# Sequence edits at the interface of a nanobody and a peptidoglycan-binding domain

The target was a peptidoglycan-binding domain-containing protein from Actinomycetes.

Target sequence: MAVSVAMLGSGLLGVATATPASAATPTCDWVGSYAGAWVPMHRGTSTVNCNMVQGTNSPAVQKLQYSMNLCYGENLSLDGDFGPATKAALIRTQRKAGTPADGQYGPNTRTAMYHQAINGGCTRVP

Starting nanobody, numbered sequentially along the chain: DVQLVESGGGLVQPGGSLRLSCAASESIGSLYMMAWYRQGPGEQRELVAVILTGGSTYYADSVKGRFTISRDNAKNMVYLLMSNLRPEDTAVYYCNRLDGPPWGQGTQVTVSS

Predicted complex (target, then binder):
């Protein structure tokens, strides 16, 4: 299924306006409220369609760590540093969430896993 | 359990400055990230500034260059220095460790001519 997010002026239900969707998915480096949860996002565009991989350090990584601790019983340091322990925890999280367990956070993992709900607890987001 | 208490808010004219303080009930040490969030009238709470355990700072684009987060681990304090304030900065400001609830009462900042 092609993920052409409708960008400006032409909405598909549940799909944002099409932007240059062929561009590389940006790095998640921020955190925002999205569909009732605190979710990693790309600061410059405020998109939740972003990636994190081992070797990154940011508030977005810290939020991923916290969500895995809270929602999946992990015990990560909340240091915002995507190291080997964070990758291993993400792989376990991905298996539990039923998405490919490659140890990389991206849009497929976002929609599959639970995130910290803004009002407490855990919830999934689109 | 660490309790965080926000203070330093007030009414200020556009272009003004305020310094918010966040007092922790116990040592926050260098192991915790600390952050400021804000919630404007009828809005969702949003992340404004972060200071990581290593001292690196990050800001929302809307406040970058105007706000400065800092911490004093010896005093268990986190600060947000806000300069060149705008009406859209009007909000209740909250200090937190990026782990969500419980939230403190926050401190109200109102930027109004």
């Amino acid at each position: 299924m092609a993920v052409s997010v409708a960008m400006l002026g032409s909405g598909l239900l549940g799909v944002a306006t099409a932007t240059p969707a062929s561009a590389a998915t940006p790095t998640c480096d921020w955190v925002g409220s999205y569909a009732g949860a605190w979710v990693p996002m790309h600061r410059g565009t405020s998109t939740v369609n972003c990636n994190m991989v081992q070797g990154t350090n940011s508030p977005a990584v810290q939020k991923l760590q916290y969500s895995m601790n809270l929602c999946y019983g992990e015990n990560l340091s909340l240091d915002g540093d995507f190291g080997p322990a964070t990758k291993a925890a993400l792989i376990r999280t991905q298996r539990k969430a039923g998405t490919p367990a490659d140890g990389q956070y991206g849009p497929n993992t976002r929609t599959a896993m639970y995130h910290q709900a803004i009002n407490g607890g855990c919830t999934r987001v689109p | 359990d660490v309790q965080l208490v926000e203070s330093g808010g007030g009414l200020v004219q556009p272009g003004g400055s305020l310094r918010l303080s966040c007092a922790a009930s116990e040592s926050i040490g260098s192991l915790y990230m600390m952050a400021w969030y804000r919630q404007g009238p009828g809005e969702q709470r949003e992340l404004v500034a972060v200071i990581l355990t290593g001292g690196s700072t990050y800001y929302a684009d809307s406040v970058k260059g105007r706000f400065t987060i800092s911490r004093d681990n010896a005093k268990n304090m986190v600060y947000l220095l806000m300069s060149n304030l705008r009406p859209e900065d009007t909000a209740v400001y909250y200090c937190n460790r990026l782990d969500g609830p419980p939230w403190g009462q926050g401190t109200q900042v109102t930027v109004s001519s």

All structures and all effects of edits were inferred from computational predictions, and none was measured.

## 1. Y58K and G100H

The Y58K and G100H change seemed to do nothing to predicted binding, and the parent sequence was retained. In the nanobody's CDR2, Tyr58 had rested on target Pro59, whereas Lys58 reached both Pro59 and Trp30. In CDR3, Gly100 had grazed target Gln116, and His100 merely grazed Tyr66. The backbone of binder Asp99 lost its hydrogen bond to target Gln116.

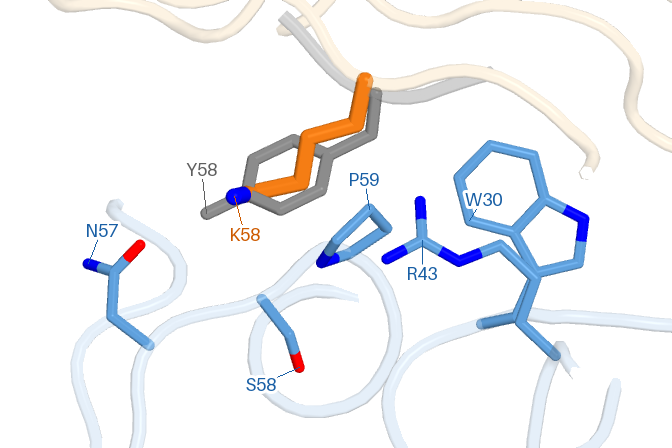
The Y58K edit near target Trp30, Arg43 and Pro59, with the old side chain gray, the new one orange and target residues blue. The close-ups each come from a single predicted structure, whose polar contacts are dashed; the description keeps to bonds found in a majority of the models.

## 2. Y58R and R97K

Per the model, Y58R with R97K probably left recognition of the target intact, so the parent sequence stood. Arg58 lay against target Trp30 and Pro59, suggesting that the aliphatic stem of a long basic side chain could stand in for the ring. CDR3 position 97 only brushed target Gln62 with either residue, while binder Met33 gained contact with Pro59.

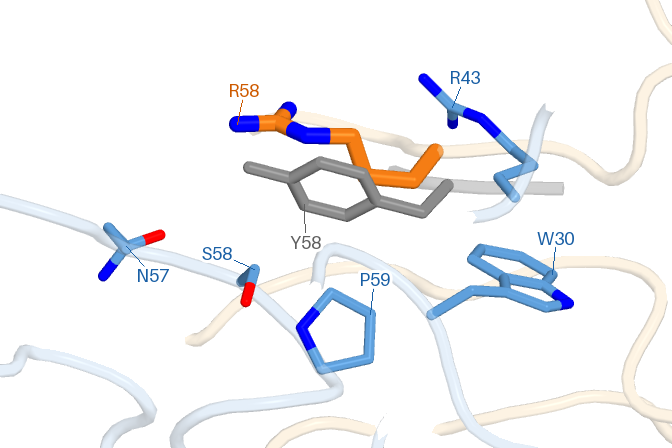
The Y58R edit near target Trp30, Arg43 and Pro59.

## 3. P101G

When P101G was introduced, the predicted verdict for binding was impairment, and the edit was dropped. Pro101 in CDR3 had leaned on target Asn119, but the glycine design could not be placed with confidence. Exchanging the most constrained residue for the most flexible may have loosened the loop.

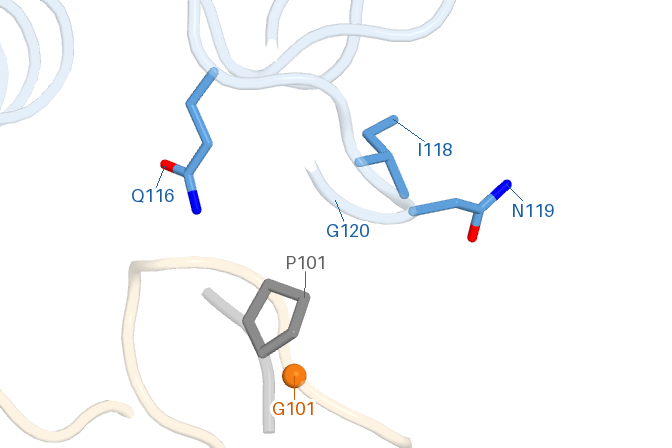
The P101G edit near target Gln116, Ile118 and Asn119.

## 4. P101T

Against the target, the P101T form was predicted to perform better than the parent sequence, which it replaced. Thr101 gave up the contact with target Asn119 and formed no stable substitute, and the backbone bond from binder Asp99 to target Gln116 disappeared. The contacts therefore did not explain the gain. Possibly the β-branched threonine allowed a useful loop shape without the freedom of glycine.

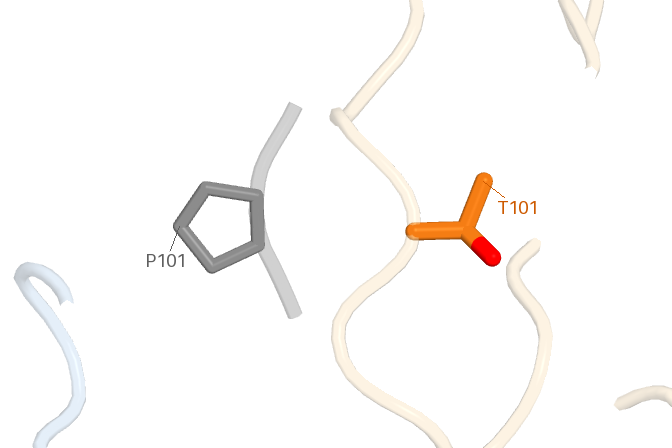
The P101T edit, with the old binder overlaid on the new pose and no target residue near enough to draw.

## 5. M33F

The M33F change seemed to hurt predicted binding and was not kept. At this CDR1 position, both methionine and phenylalanine sat against Gln62 in a target helix. The stiffer ring found no additional partner in this sequence, although the contacts gave no clear reason for the decline.

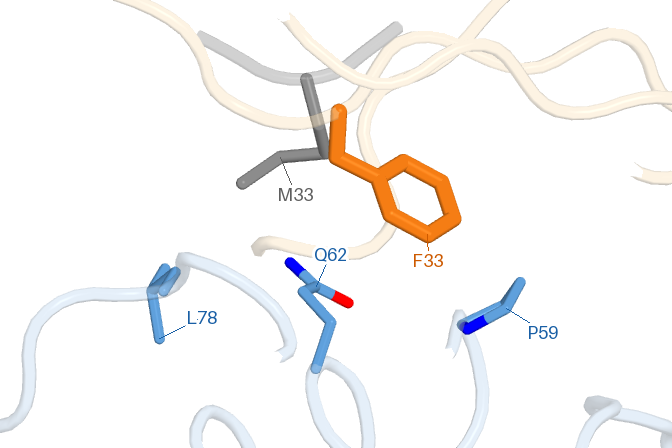
The M33F edit near target Pro59, Gln62 and Leu78.

## 6. V50N

Per the model, V50N probably impaired recognition of the target severely, and it was discarded. Val50 in CDR2 had nestled against target Trp30 and Pro59, whereas the asparagine design yielded no reliable pose. These rings offer a largely nonpolar surface, where an amide would plausibly shed water without finding adequate hydrogen-bond partners.

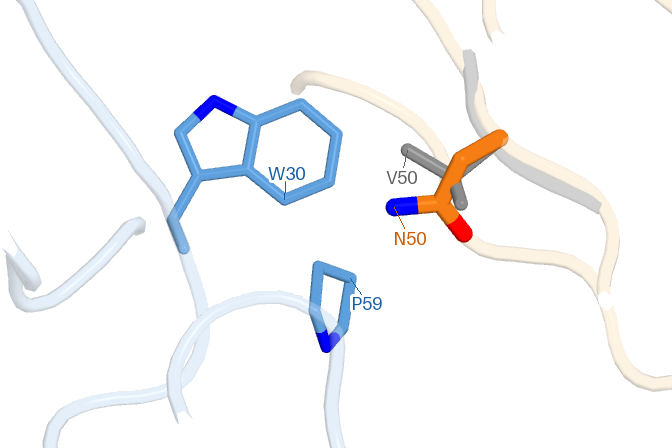
The V50N edit beside target Trp30 and Pro59, with the variant overlaid on the earlier design's pose.

## 7. Y58F and L98Y

When Y58F and L98Y were introduced, the predicted verdict was severe impairment, and neither was retained. In the parent sequence, Tyr58 touched target Pro59 and hydrogen-bonded to the backbone of Asn57. Leu98 in CDR3 lay on target Gln62, with its backbone bonded to Gln62 and Lys63. The new design had no dependable pose. Removal of the hydroxyl at 58 or added bulk at 98 could have been responsible, but their effects could not be separated.

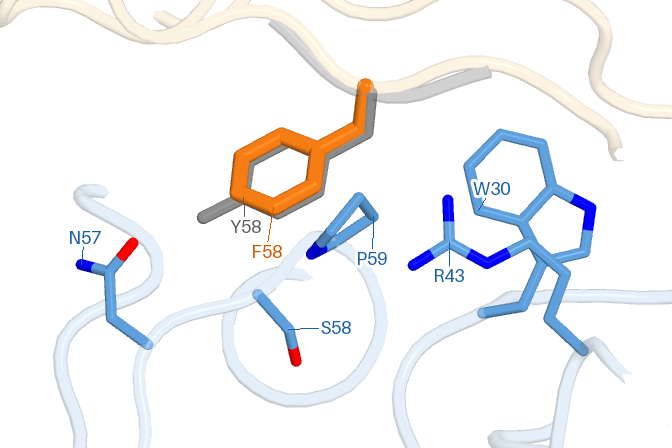
The Y58F edit near target Trp30, Asn57 and Pro59.

## 8. Y32K and M33F

The form combining Y32K and M33F was predicted to perform better than the parent sequence, and both edits were carried forward. In CDR1, Tyr32 had made no lasting contact, but Lys32 met Asp79 in a target loop, a reasonable neighbor for a positive charge. Where Met33 had touched only target Gln62, Phe33 also spread over Ser58, Pro59, Asp79 and Gly80. Because M33F alone had been unfavorable on the same parent, the lysine apparently changed how the ring could settle. Y32K was not tested by itself.

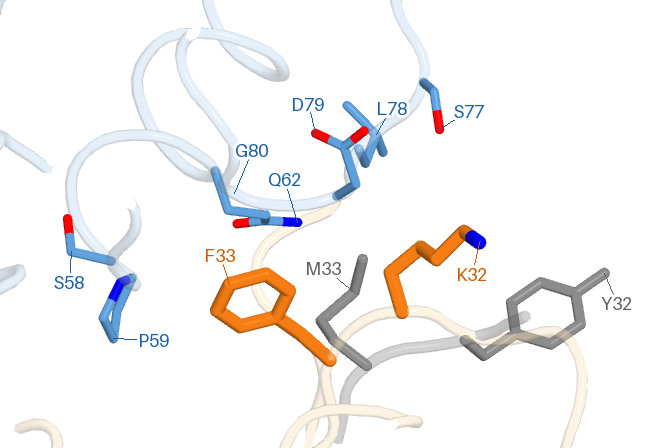
The Y32K and M33F edits near target Pro59, Gln62, Asp79 and Gly80.

## 9. L98V

The L98V change seemed to hurt binding in the model, so leucine stayed. Leu98 had fitted against Pro59, Gln62 and Lys63 of the target helix, with backbone hydrogen bonds to Gln62 and Lys63. Val98 lost these and touched Tyr66 instead, although framework Leu47 gained a backbone bond to target Trp30. The shorter side chain, branched nearer the backbone, probably could not fill the same space.

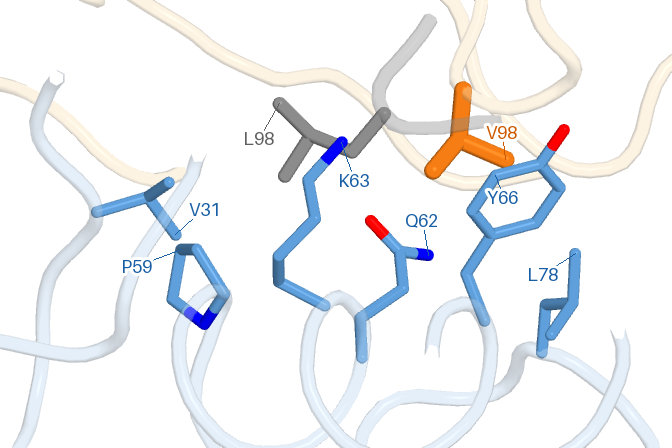
The L98V edit near target Pro59, Gln62, Lys63 and Tyr66.

## 10. D99E

Per the model, D99E probably enhanced recognition of the target greatly, and this design became the parent sequence. Asp99 in CDR3 had simply rested on target Tyr66. Glu99 kept that contact, reached Leu78 and hydrogen-bonded to Gln62, while its backbone bonded to Lys63 and Gln116. Binder Lys32 also gained a hydrogen bond to the backbone of target Asp79, though binder Leu98 lost its bond to Gln62. With charge unchanged, the extra methylene likely gave the carboxylate the reach it needed.

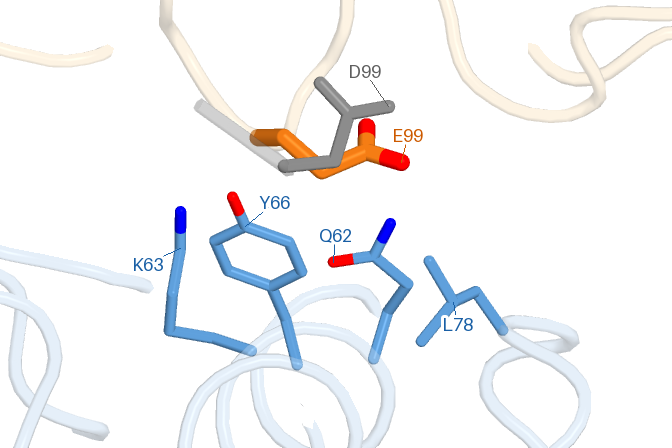
The D99E edit near target Gln62, Lys63, Tyr66 and Leu78.

## 11. F33M

When the reversion F33M was introduced, the predicted verdict was impairment, and phenylalanine was kept. Phe33 had covered target Gln62, Asp79 and Gly80, but Met33 held only Gln62. The hydrogen bonds from binder Lys32 to target Asp79 and from binder Glu99 to target Gln62 vanished, while binder Tyr58 gained one to Asn57. With Lys32 and Glu99 present, the ring thus appeared to be an asset, perhaps by steadying both against the target.

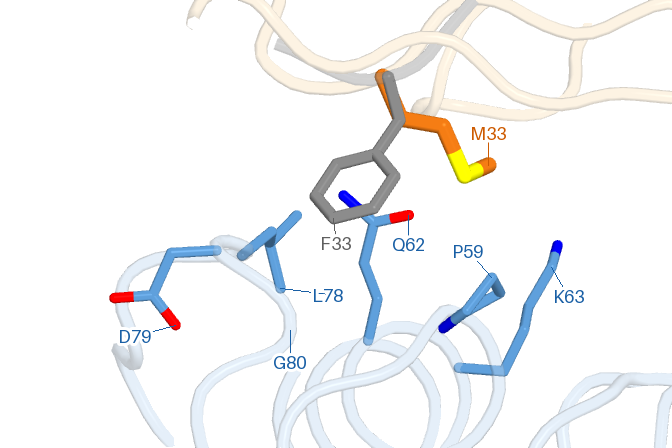
The F33M edit near target Gln62, Asp79 and Gly80.

## 12. Y59V and L98K

The form carrying Y59V and L98K was predicted to perform far worse than the parent sequence and was set aside. In CDR2, Val59 preserved the backbone hydrogen bond that Tyr59 had made to target Arg43. Lys98, however, only skimmed target Tyr66, abandoning leucine's contacts with Pro59, Gln62 and Lys63, and binder Lys32 and Phe33 both left Asp79. A new salt bridge from binder Glu99 to target Lys63 and a bond from binder Tyr58 to Asn57 did not compensate. The contacts pointed toward position 98, but neither edit was isolated.

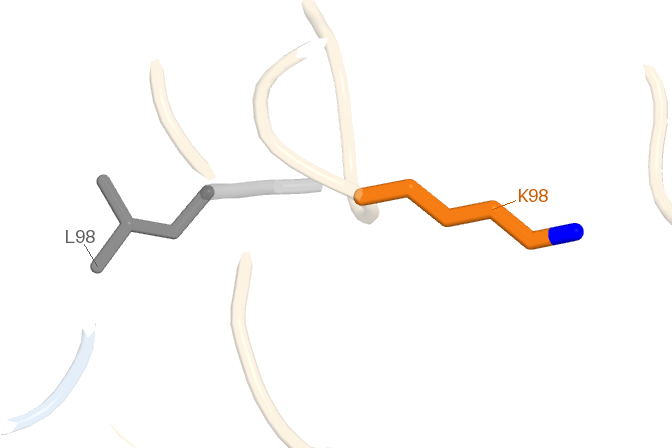
The L98K edit, with the old binder overlaid on the new pose and no target residue within drawing range.

## 13. L98F

The L98F change seemed to hurt predicted binding badly and was rejected. Phe98 still touched target Gln62, lay on Lys63 and kept the backbone bond to it, but lost Pro59. Binder Lys32 and Glu99 lost their hydrogen bonds to target Asp79 and Gln62, and framework Leu47 left target Val31, although binder Tyr58 bonded to Asn57. Taken with the valine result, this suggested that the site demanded leucine's shape and that hydrophobicity alone was insufficient.

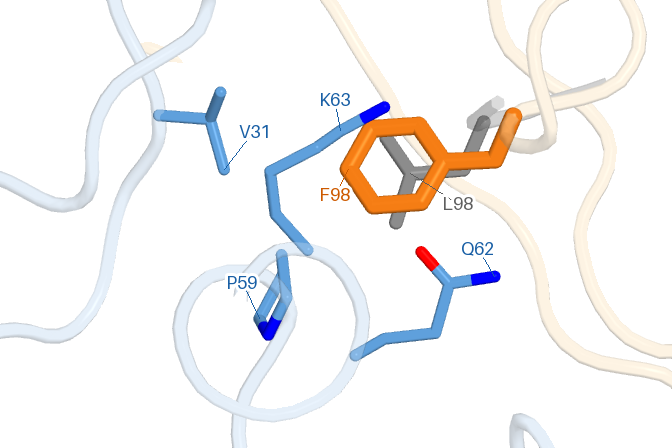
The L98F edit near target Val31, Pro59, Gln62 and Lys63.

## 14. E99Y

Per the model, E99Y probably impaired recognition of the target sharply, and glutamate remained. Tyr99 retained the packing on target Tyr66 and Leu78 and the backbone bond to Gln116, but not the hydrogen bonds to Gln62 and Lys63. Binder Lys32 lost its bond to target Asp79, while binder Tyr58 gained one to Asn57. The hydroxyl on a rigid ring was apparently no substitute for a flexible carboxylate.

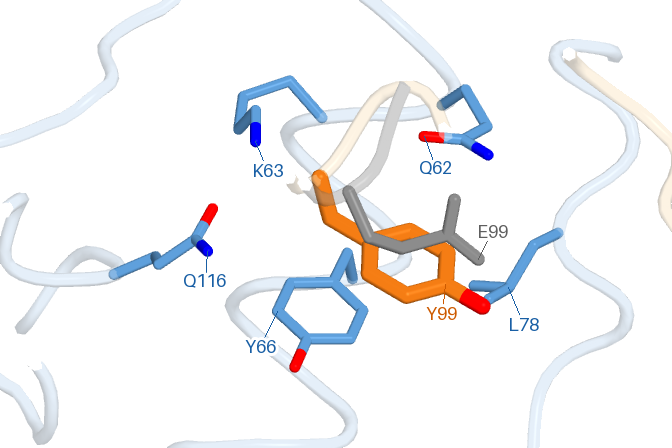
The E99Y edit near target Gln62, Lys63, Tyr66, Leu78 and Gln116.

## 15. E99F

When E99F was introduced, the predicted verdict was again severe impairment, leaving the parent sequence unchanged. Like tyrosine, Phe99 kept target Tyr66, Leu78 and Gln116 but gave up the bonds to Gln62 and Lys63, and the hydrogen bond from binder Lys32 to Asp79 was lost. New contacts from binder Tyr58 to target Asn57 and from binder Trp103 to target Trp38 did not offset this. Aspartate and both aromatic residues had thus fallen short, implying that length and polar chemistry mattered together.

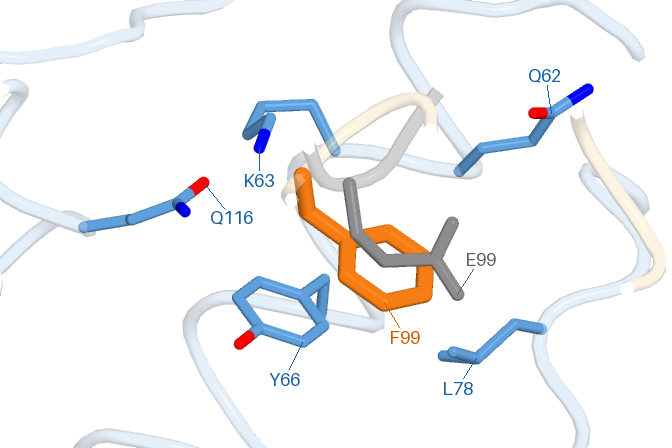
The E99F edit near target Gln62, Lys63, Tyr66, Leu78 and Gln116.

## 16. Y58S and L98G

The form with Y58S and L98G was predicted to perform far worse than the parent sequence and was not adopted. Ser58 traded tyrosine's packing on target Trp30, Ser58 and Pro59 for a hydrogen bond to Arg43. Gly98 kept the backbone bond to target Lys63 but had no side chain to cover Pro59 and Gln62. Binder Phe33 gained contact with Pro59, while binder Lys32 and Glu99 lost their bonds to Asp79 and Gln62. Lost packing at either edited position could have accounted for the decline.

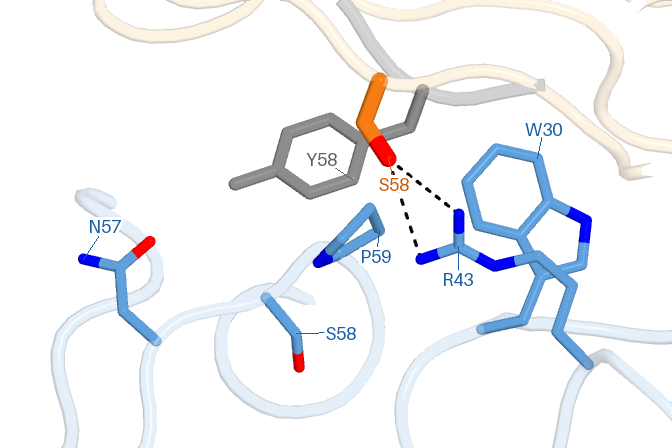
The Y58S edit near target Trp30, Arg43 and Pro59.

## The resulting design and the target's preferences

The best design was the tenth, which carried Y32K, M33F, D99E and P101T. It had a confidently modelled interface and was predicted to bind far better than the starting nanobody.

Final sequence: DVQLVESGGGLVQPGGSLRLSCAASESIGSLKFMAWYRQGPGEQRELVAVILTGGSTYYADSVKGRFTISRDNAKNMVYLLMSNLRPEDTAVYYCNRLEGTPWGQGTQVTVSS

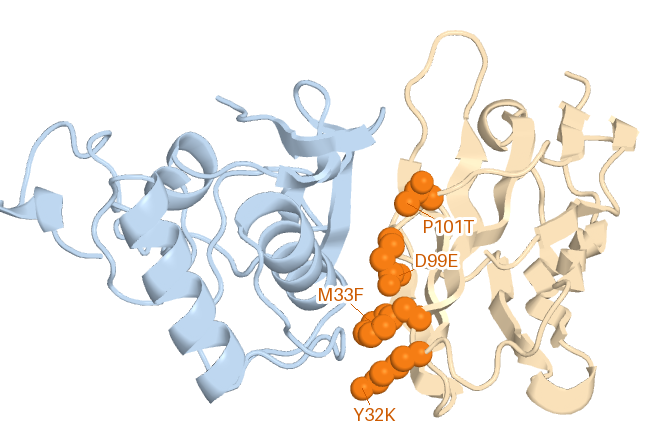
The whole final complex, with the target pale blue, the binder pale orange and side chains that differ from the start as orange spheres.

The predictions favored a close fit to the target helix bearing Pro59, Gln62, Lys63 and Tyr66. This called for leucine at binder position 98 and glutamate at 99, whose side chain reached Gln62 while the CDR3 backbone engaged Lys63 and Gln116. The neighboring target loop at Asp79 and Gly80 favored binder Lys32 and Phe33 together. Threonine was preferred at binder position 101, despite making no stable contact.

Target Trp30 and Pro59 favored nonpolar cover from binder Val50 and a sizeable side chain at 58, where tyrosine served and lysine or arginine appeared tolerable in paired edits. Further contacts came from binder Tyr37 and Arg45 on target Trp38, Leu47 and Ala60 around Trp30, and Asp61 and the Tyr59 backbone at Arg43, though none was tested individually.

The predictions argued against asparagine at binder position 50, glycine at 101, phenylalanine at 33 without Lys32, aspartate or aromatic residues at 99, and smaller or bulkier replacements for Leu98. They also gave little reason to pursue new peripheral contacts at the expense of those around target Gln62 and Asp79.